Interface mutations in a minibinder against a Pseudomonas RiboL-PSP-HEPN protein

A proline in one of the target's helices meets an alanine, a histidine and a leucine of the starting binder. The target is a RiboL-PSP-HEPN domain-containing protein from Pseudomonas, and the 65-residue minibinder engages it through two helices.

Target sequence: MEVLMEQDRLRELDYQYEQYEAEMKWFEEHPFLETYSIFTDKLRQLKLMVSRKADPFDDQMLQKMAYVHAVTLFEAMVGDVLKATVLAYPHLMSRMVNKLGEDKSRKFQLKEIAVLGLNGIVLGILNEQLYHNPVTVKHFVSIITGQSLTDTYMAAMQSVIEKRHDLVHRDGKTINDEPHFIDEKAVNTSIGVIENFANDIFESLEAAMKEPAALLMK

Starting binder: MTRREYDRENREAHLALGAWFLNLIEEDLPGSEYARIAEERFVSQAADALGVSREEARRLIAEKR

Predicted starting complex, target first:
Amino acid sequence: MEVLMEQDRLRELDYQYEQYEAEMKWFEEHPFLETYSIFTDKLRQLKLMVSRKADPFDDQMLQKMAYVHAVTLFEAMVGDVLKATVLAYPHLMSRMVNKLGEDKSRKFQLKEIAVLGLNGIVLGILNEQLYHNPVTVKHFVSIITGQSLTDTYMAAMQSVIEKRHDLVHRDGKTINDEPHFIDEKAVNTSIGVIENFANDIFESLEAAMKEPAALLMK
Amino acid sequence: MTRREYDRENREAHLALGAWFLNLIEEDLPGSEYARIAEERFVSQAADALGVSREEARRLIAEKR
């Protein structure tokens, strides 16, 4: 029984490793700067889409969709950028692994680490996070860079996320047909907050990438 | 520091981190299948990243261990 359970556990870890290996190969082809540039281009396209005046009633649906999609683009960008960063820069991988080792709520068995590798462990952790939460973003950027991410846009970003939640879950349904209103200005302001928060993340990660790798394991 | 020097230093750091990892696993799980798996997978990753054969990657890793 115990031998069979150990073999089954190894097969599960091998399957998991195969998924992470495919993801690692994807990040070899999609480096940090490419991922971030695509994100900024997509936000620019959303702002252009929202600025068009086709139909006043259709503009409300378009405004809501653009708002929600901007947050989705941000979440995807952060997840990809953090993974691309730690996979490409050993001193940042080392920093994250050391900081995670201090966190007693995150325990990995040595056998899991051996099968998945450092890359697999880190990918697994980063893939579990909800990056629309600015506290989560600050935490992971800070443990990777070793520097606290600036708080400049934390409160503004929290307000963006709260409003996004209301838009998704506040489906207007009175007999008076008073839908939840959001205008182009509110969308552009919120995209601006997202852009500024993303720029703080970009600058923090880029600065850490430029550190001499000789600081590895110190 | 030139970009070429930085890139070489980054590759050396990659090998050093991997070697540290393999030593950690071998210390606590000596001669195990888990230690063998960890080494094989890192050798493959290093070979791909450096553009060398697996055998050359093993040699470079052994120098760091």

All structures and outcomes here come from computational prediction and assessment of the interface, not from measurement. Mutated residues belong to the binder, and the partners they contact belong to the target.

Variant 1. Ala13Val/Tyr34Asp changes a helix 1 alanine resting on that proline, Pro90, and a helix 2 tyrosine that hydrogen-bonds to Glu6 and lies against Lys111 and Val115. The main point is that the pair greatly weakens the predicted interaction. No reliable pose emerges. Aspartate may be repelled by Glu6, and valine may crowd Pro90.

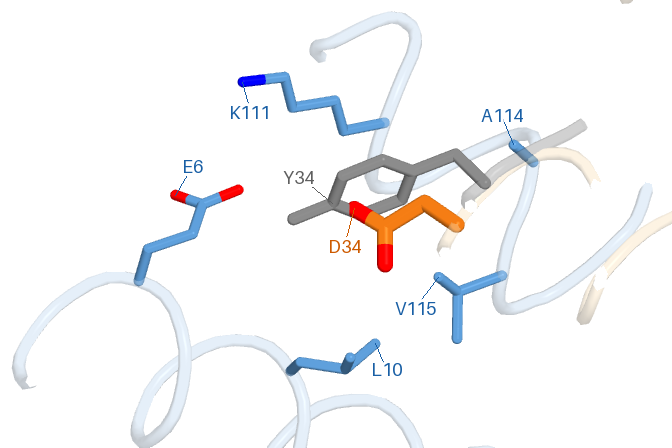
Tyr34Asp overlaid on the earlier pose near target Glu6, Lys111 and Val115, with the old side chain gray, the new one orange and target residues blue. Each close-up shows one of several predicted models, with close polar atoms joined by dashes; only those that persist from model to model count as bonds in the text.

Variant 2. Tyr6Arg/Ala13Lys/Asp28Ala/Gln45Arg replaces helix 1 residues touching Tyr89, Pro90 and Leu110, respectively, and a helix 2 glutamine hydrogen-bonded to Tyr17 and Asn119. Assessed for binding, the variant is predicted to be far weaker than the start. Its placement is uncertain, perhaps because three long, positive side chains are hard to accommodate.

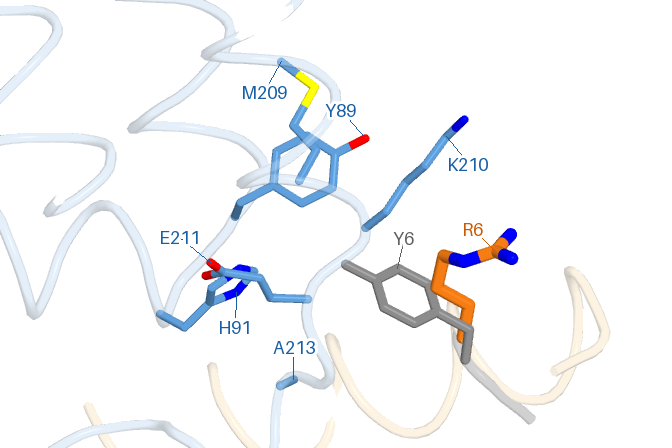
Tyr6Arg overlaid on the earlier pose, near target Tyr89 and Met209.

Variant 3. Arg4Lys/His14Tyr alters two helix 1 residues, an arginine without a steady partner and a histidine on Pro90. Per the model, binding moves upward, and both mutations are kept. Tyr14 stays on Pro90, Glu9 gains a hydrogen bond to the Ala213 backbone and Leu17 reaches Ser94, while Tyr6 and Asn10 lose earlier contacts. Tyrosine's larger ring plausibly suits proline better, although neither mutation is tested alone.

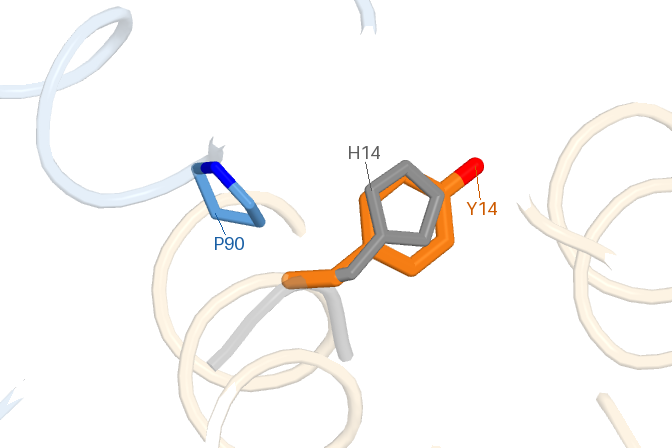
His14Tyr beside target Pro90.

Variant 4. Met1Tyr/Asn10Met/Ala38Tyr/Arg41Phe changes residues lying on Tyr89, Pro90, Ala114 and Tyr17, respectively. Arg41, in helix 2, also forms a salt bridge with Asp14 and a hydrogen bond to the Val115 backbone. Predicted affinity appears far lower than for the best design so far. No dependable pose results; phenylalanine cannot make arginine's polar bonds, and tyrosine may be too large at position 38.

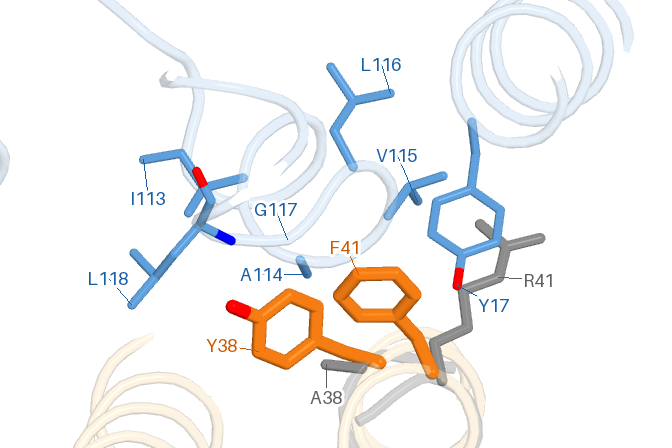
Arg41Phe and Ala38Tyr overlaid on the earlier pose, near target Tyr17, Ala114 and Val115.

Variant 5. Tyr14Phe/Phe21Trp exchanges two helix 1 rings, one on Pro90 and one against Ile113, Gly117 and Leu118. Relative to the best design so far, it is expected to bind far worse. The model cannot place it with confidence. Tryptophan may overfill the space at position 21, though loss of the tyrosine hydroxyl could also matter.

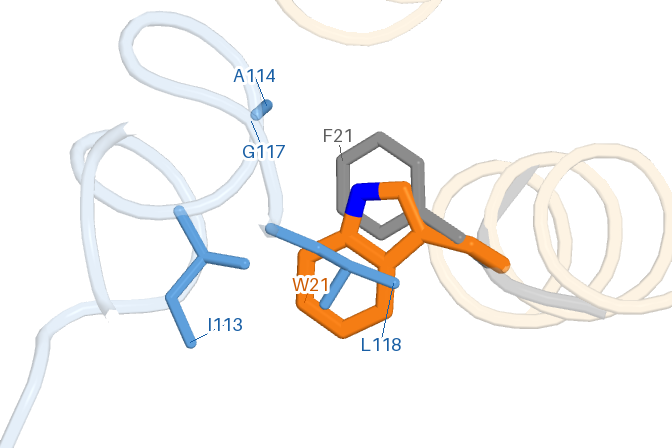
Phe21Trp overlaid on the earlier pose, near target Ile113, Gly117 and Leu118.

Variant 6. Leu29Glu/Arg41Phe replaces the loop leucine on Leu110 and Lys111 and the arginine paired with Asp14. With these mutations, predicted binding goes down sharply. The binder adopts a different pose, in which Phe41 meets Leu46 and Met49 and Glu29 has no stable partner. Losing a nonpolar contact and a salt bridge together probably undermines the original arrangement.

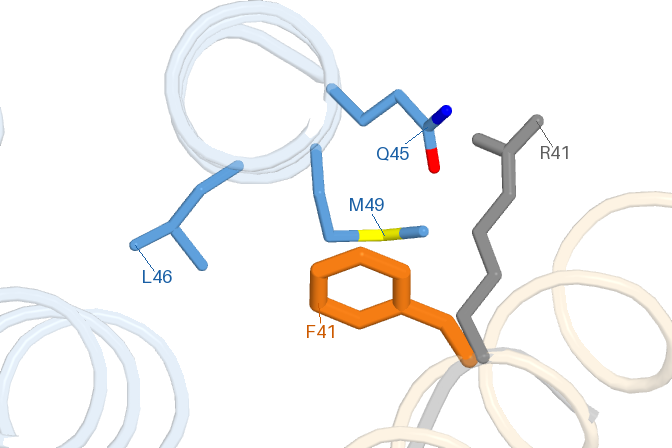
Arg41Phe near target Leu46 and Met49, with the old binder overlaid on the new pose.

Variant 7. Tyr14Leu/Leu29Lys removes the ring on Pro90 and the loop leucine beside Leu110 and Lys111. Its essential effect is a much weaker predicted interaction, with no trustworthy pose. Leucine may cover proline less well than a flat ring does, and the new lysine may be repelled by Lys111.

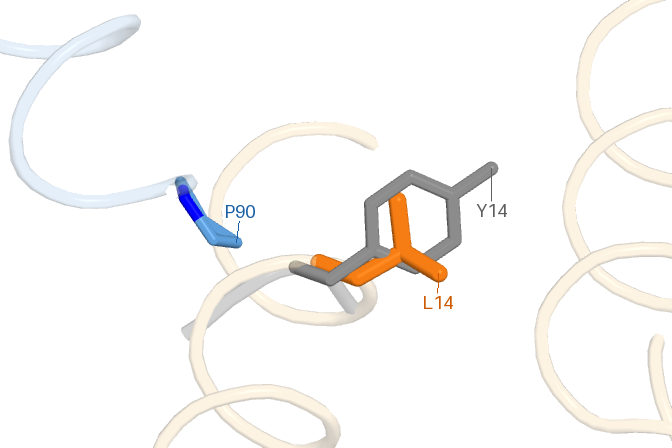
Tyr14Leu overlaid on the earlier pose, beside target Pro90.

Variant 8. Arg3Asn/Arg41Glu changes a helix 1 arginine with no lasting contact and reverses the charge facing Asp14. In the computed assessment, the variant binds far less strongly than the best design so far. Its pose is unresolved. Repulsion between Glu41 and Asp14 is the likeliest cause, though position 3 may contribute.

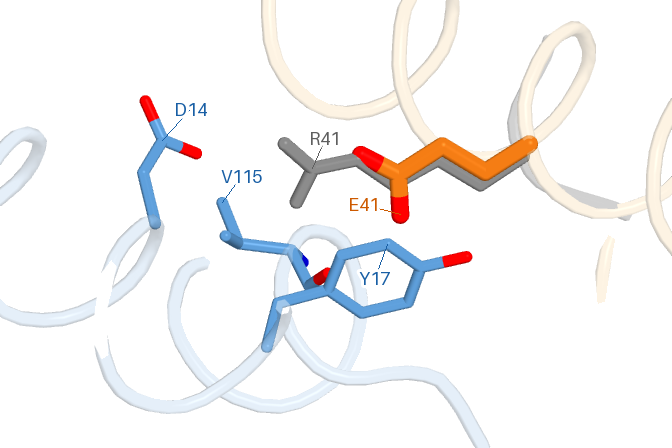
Arg41Glu overlaid on the earlier pose, near target Asp14, Tyr17 and Val115.

Variant 9. Met1Phe/Glu9Trp/Asn10Phe/Asp28His alters the N-terminal residue on Tyr89 and helix 1 residues on Ala213, Pro90 and Leu110, respectively. According to the model, binding rises, and all four are carried forward. Phe1 meets Pro212, Ala213 and Leu216, while Trp9 lies against Pro90, His91 and Pro212. Phe10 and His28 keep their predecessors' partners. Broader nonpolar contact may explain the gain.

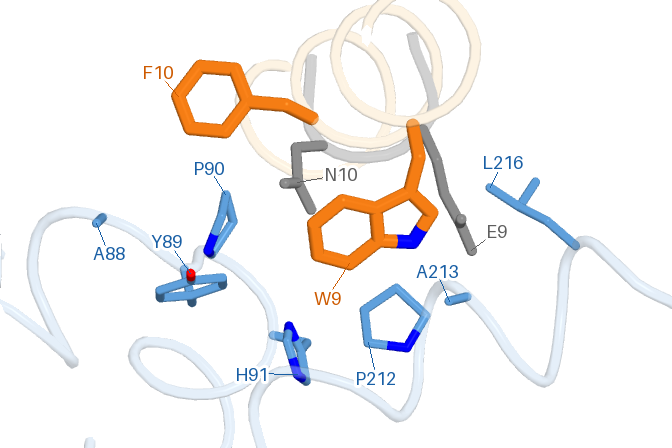
Glu9Trp and Asn10Phe near target Pro90, His91, Pro212 and Ala213.

Variant 10. Trp9Glu/Phe10Asn returns two of those rings, both on Pro90, to the starting residues. Predicted affinity seems about the same, and variant 9 remains the best design so far. Glu9 rests on Ala213, which Phe1 leaves, and Asn10 only grazes the target. The two rings thus look dispensable, suggesting that Met1Phe, Asp28His or both supply the earlier gain.

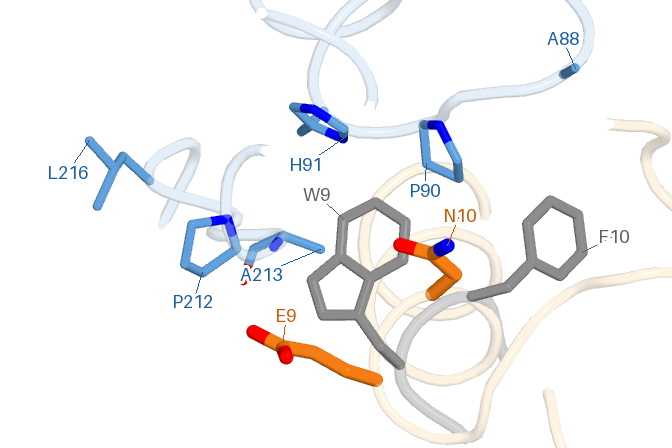
Trp9Glu and Phe10Asn near target Pro90, His91 and Ala213.

Variant 11. Phe1Ile/Arg8Trp/Trp20Leu/Arg41Val changes the terminal ring by Pro212, a helix 1 arginine without steady contact, a helix 1 tryptophan on Val97 and the partner of Asp14. Against the best design so far, it is predicted to bind much worse. No clear pose is found, possibly because the salt bridge and aromatic contacts disappear together.

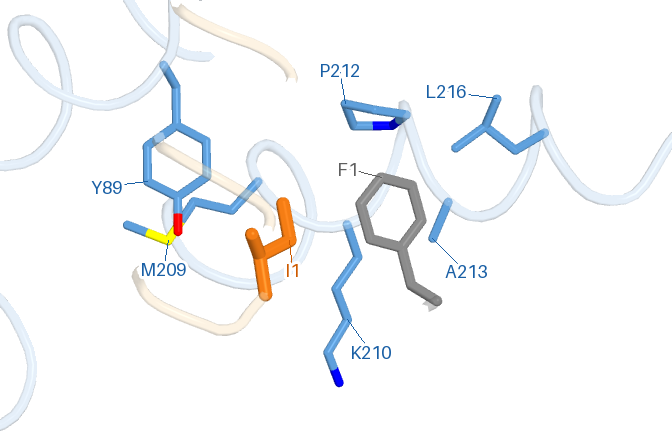
Phe1Ile overlaid on the earlier pose, near target Pro212, Ala213 and Leu216.

Variant 12. Asp7Leu/Phe10Asn replaces a helix 1 aspartate lacking a regular partner and the nearby ring on Pro90. When both are made, predicted binding goes up greatly, and both are kept. The pose shifts, with Leu7 on Pro90 and Asn10 on Ala213. Binder Arg3 now touches Met24, forms a salt bridge with Glu28 and hydrogen-bonds to the Leu87 backbone, while Phe1, Trp9 and Ala13 give up contacts. Leucine plausibly offers proline a nonpolar surface, and the smaller asparagine may permit the shift.

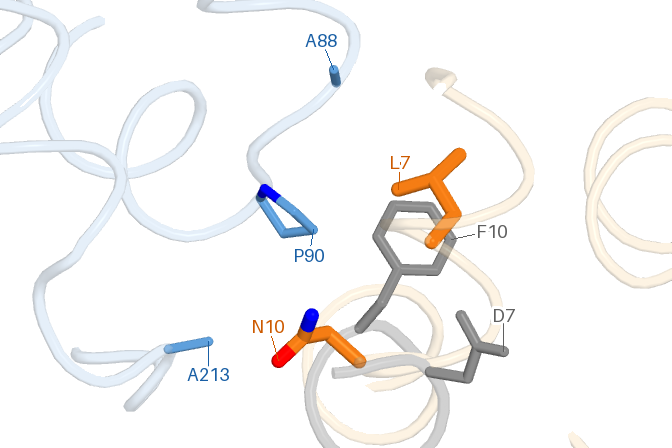
Phe10Asn and Asp7Leu near target Ala88, Pro90 and Ala213.

Variant 13. Asn10Val/Trp20Phe/Tyr34Thr/Arg41Leu alters the asparagine on Ala213, the tryptophan on Val97 and Met217, and the helix 2 partners of Glu6 and Asp14. The key result is a greatly weakened interaction in the model. The binder has no convincing placement, perhaps because helix 2 loses its bonds to both acidic residues.

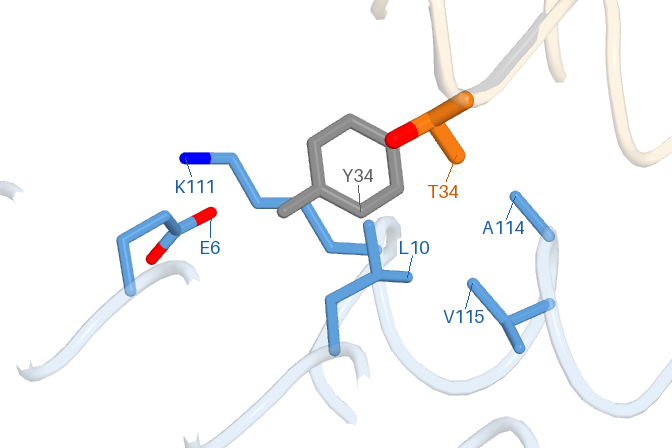
Tyr34Thr overlaid on the earlier pose, near target Glu6, Lys111 and Val115.

Variant 14. Ala13Leu/Arg41Ile enlarges an alanine that brushes Pro90, Ala213 and Leu215, and replaces the arginine on Asp14 and Tyr17. Evaluated for binding, the variant is predicted to fall far below the best design so far. Its pose is uncertain. As with the other Arg41 replacements, loss of the salt bridge is a likely factor, and Leu13 may add crowding.

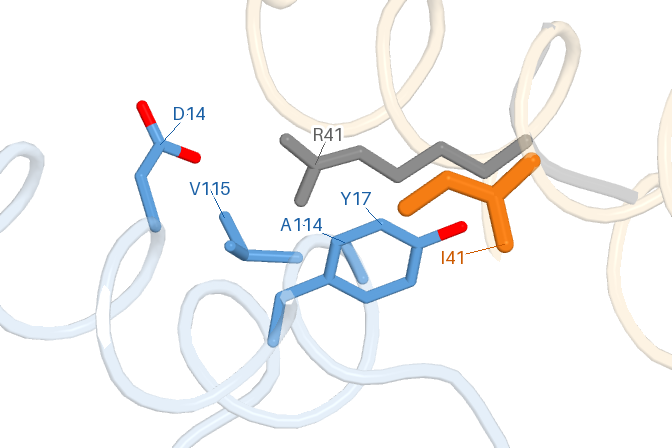
Arg41Ile overlaid on the earlier pose, near target Asp14, Tyr17 and Val115.

Variant 15. Phe21Ile/Ile25Tyr changes the ring against Ile113, Gly117 and Leu118 and, a helical turn away, the isoleucine on Ala114. Modelled binding moves steeply downward. Without a reliable pose the cause is unclear, but isoleucine may underfill one site while tyrosine overfills the other.

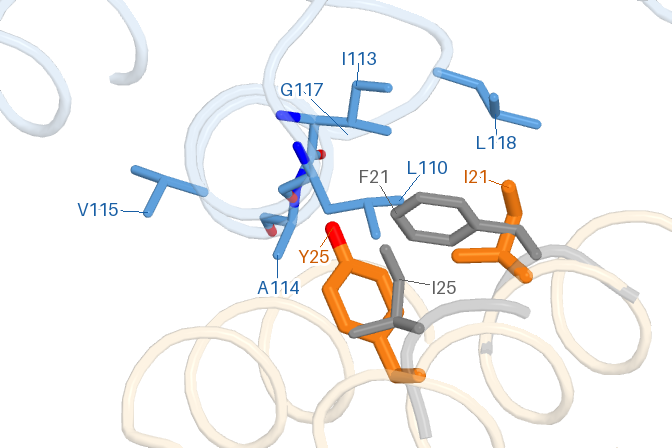
Ile25Tyr and Phe21Ile overlaid on the earlier pose, near target Ile113, Ala114 and Leu118.

Variant 16. Phe1Met/Tyr6Thr replaces the terminal ring, now just skimming Pro31, and a helix 1 tyrosine on Tyr89 and Pro90. Computed affinity appears higher than for the best design so far, and both mutations are kept. Met1 also skims Pro31, and Thr6 lies on Ala88 and Tyr89. Leu7 gains Ala88, while Asn10 and Ala13 regain Pro90. The smaller threonine may let helix 1 settle closer, although its effect is not isolated.

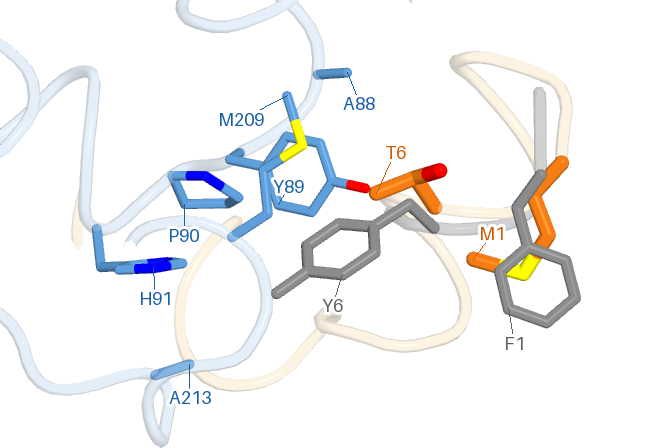
Tyr6Thr and Phe1Met, with target Ala88, Tyr89 and Pro90.

Variant 16 is the best overall and is predicted to bind far better than the start. Its net mutations are Arg4Lys/Tyr6Thr/Asp7Leu/Glu9Trp/His14Tyr/Asp28His, and its interface is modelled with confidence.

Final binder: MTRKETLRWNREAYLALGAWFLNLIEEHLPGSEYARIAEERFVSQAADALGVSREEARRLIAEKR

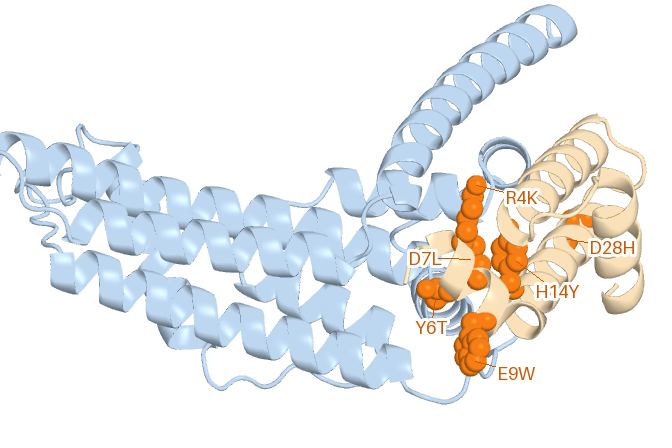
The final complex, with the target pale blue, the binder pale orange and side chains that differ from the start as orange spheres.

Against this target, the predictions favor uncharged side chains around Ala88, Tyr89 and Pro90: compact binder residues at 6, 10 and 13, leucines at 7 and 17, and tyrosine at 14. Nearby, the binder's positive Arg3 and Lys4 meet target Glu28. Farther along, binder Trp20, Phe21, Ile25 and Leu29 provide nonpolar cover for target Val97 and the stretch from Leu110 to Leu118. Helix 2 is best served by side chains that combine packing with polar bonds, Tyr34 for target Glu6 and Arg41 for target Asp14.

The predictions disfavor replacing binder Arg41 or Tyr34, placing charge at 29, enlarging 13 or 38, shrinking 20, or reshaping 21 and 25. Each caution rests on mutations made in combination, so the cost at any one position remains an inference.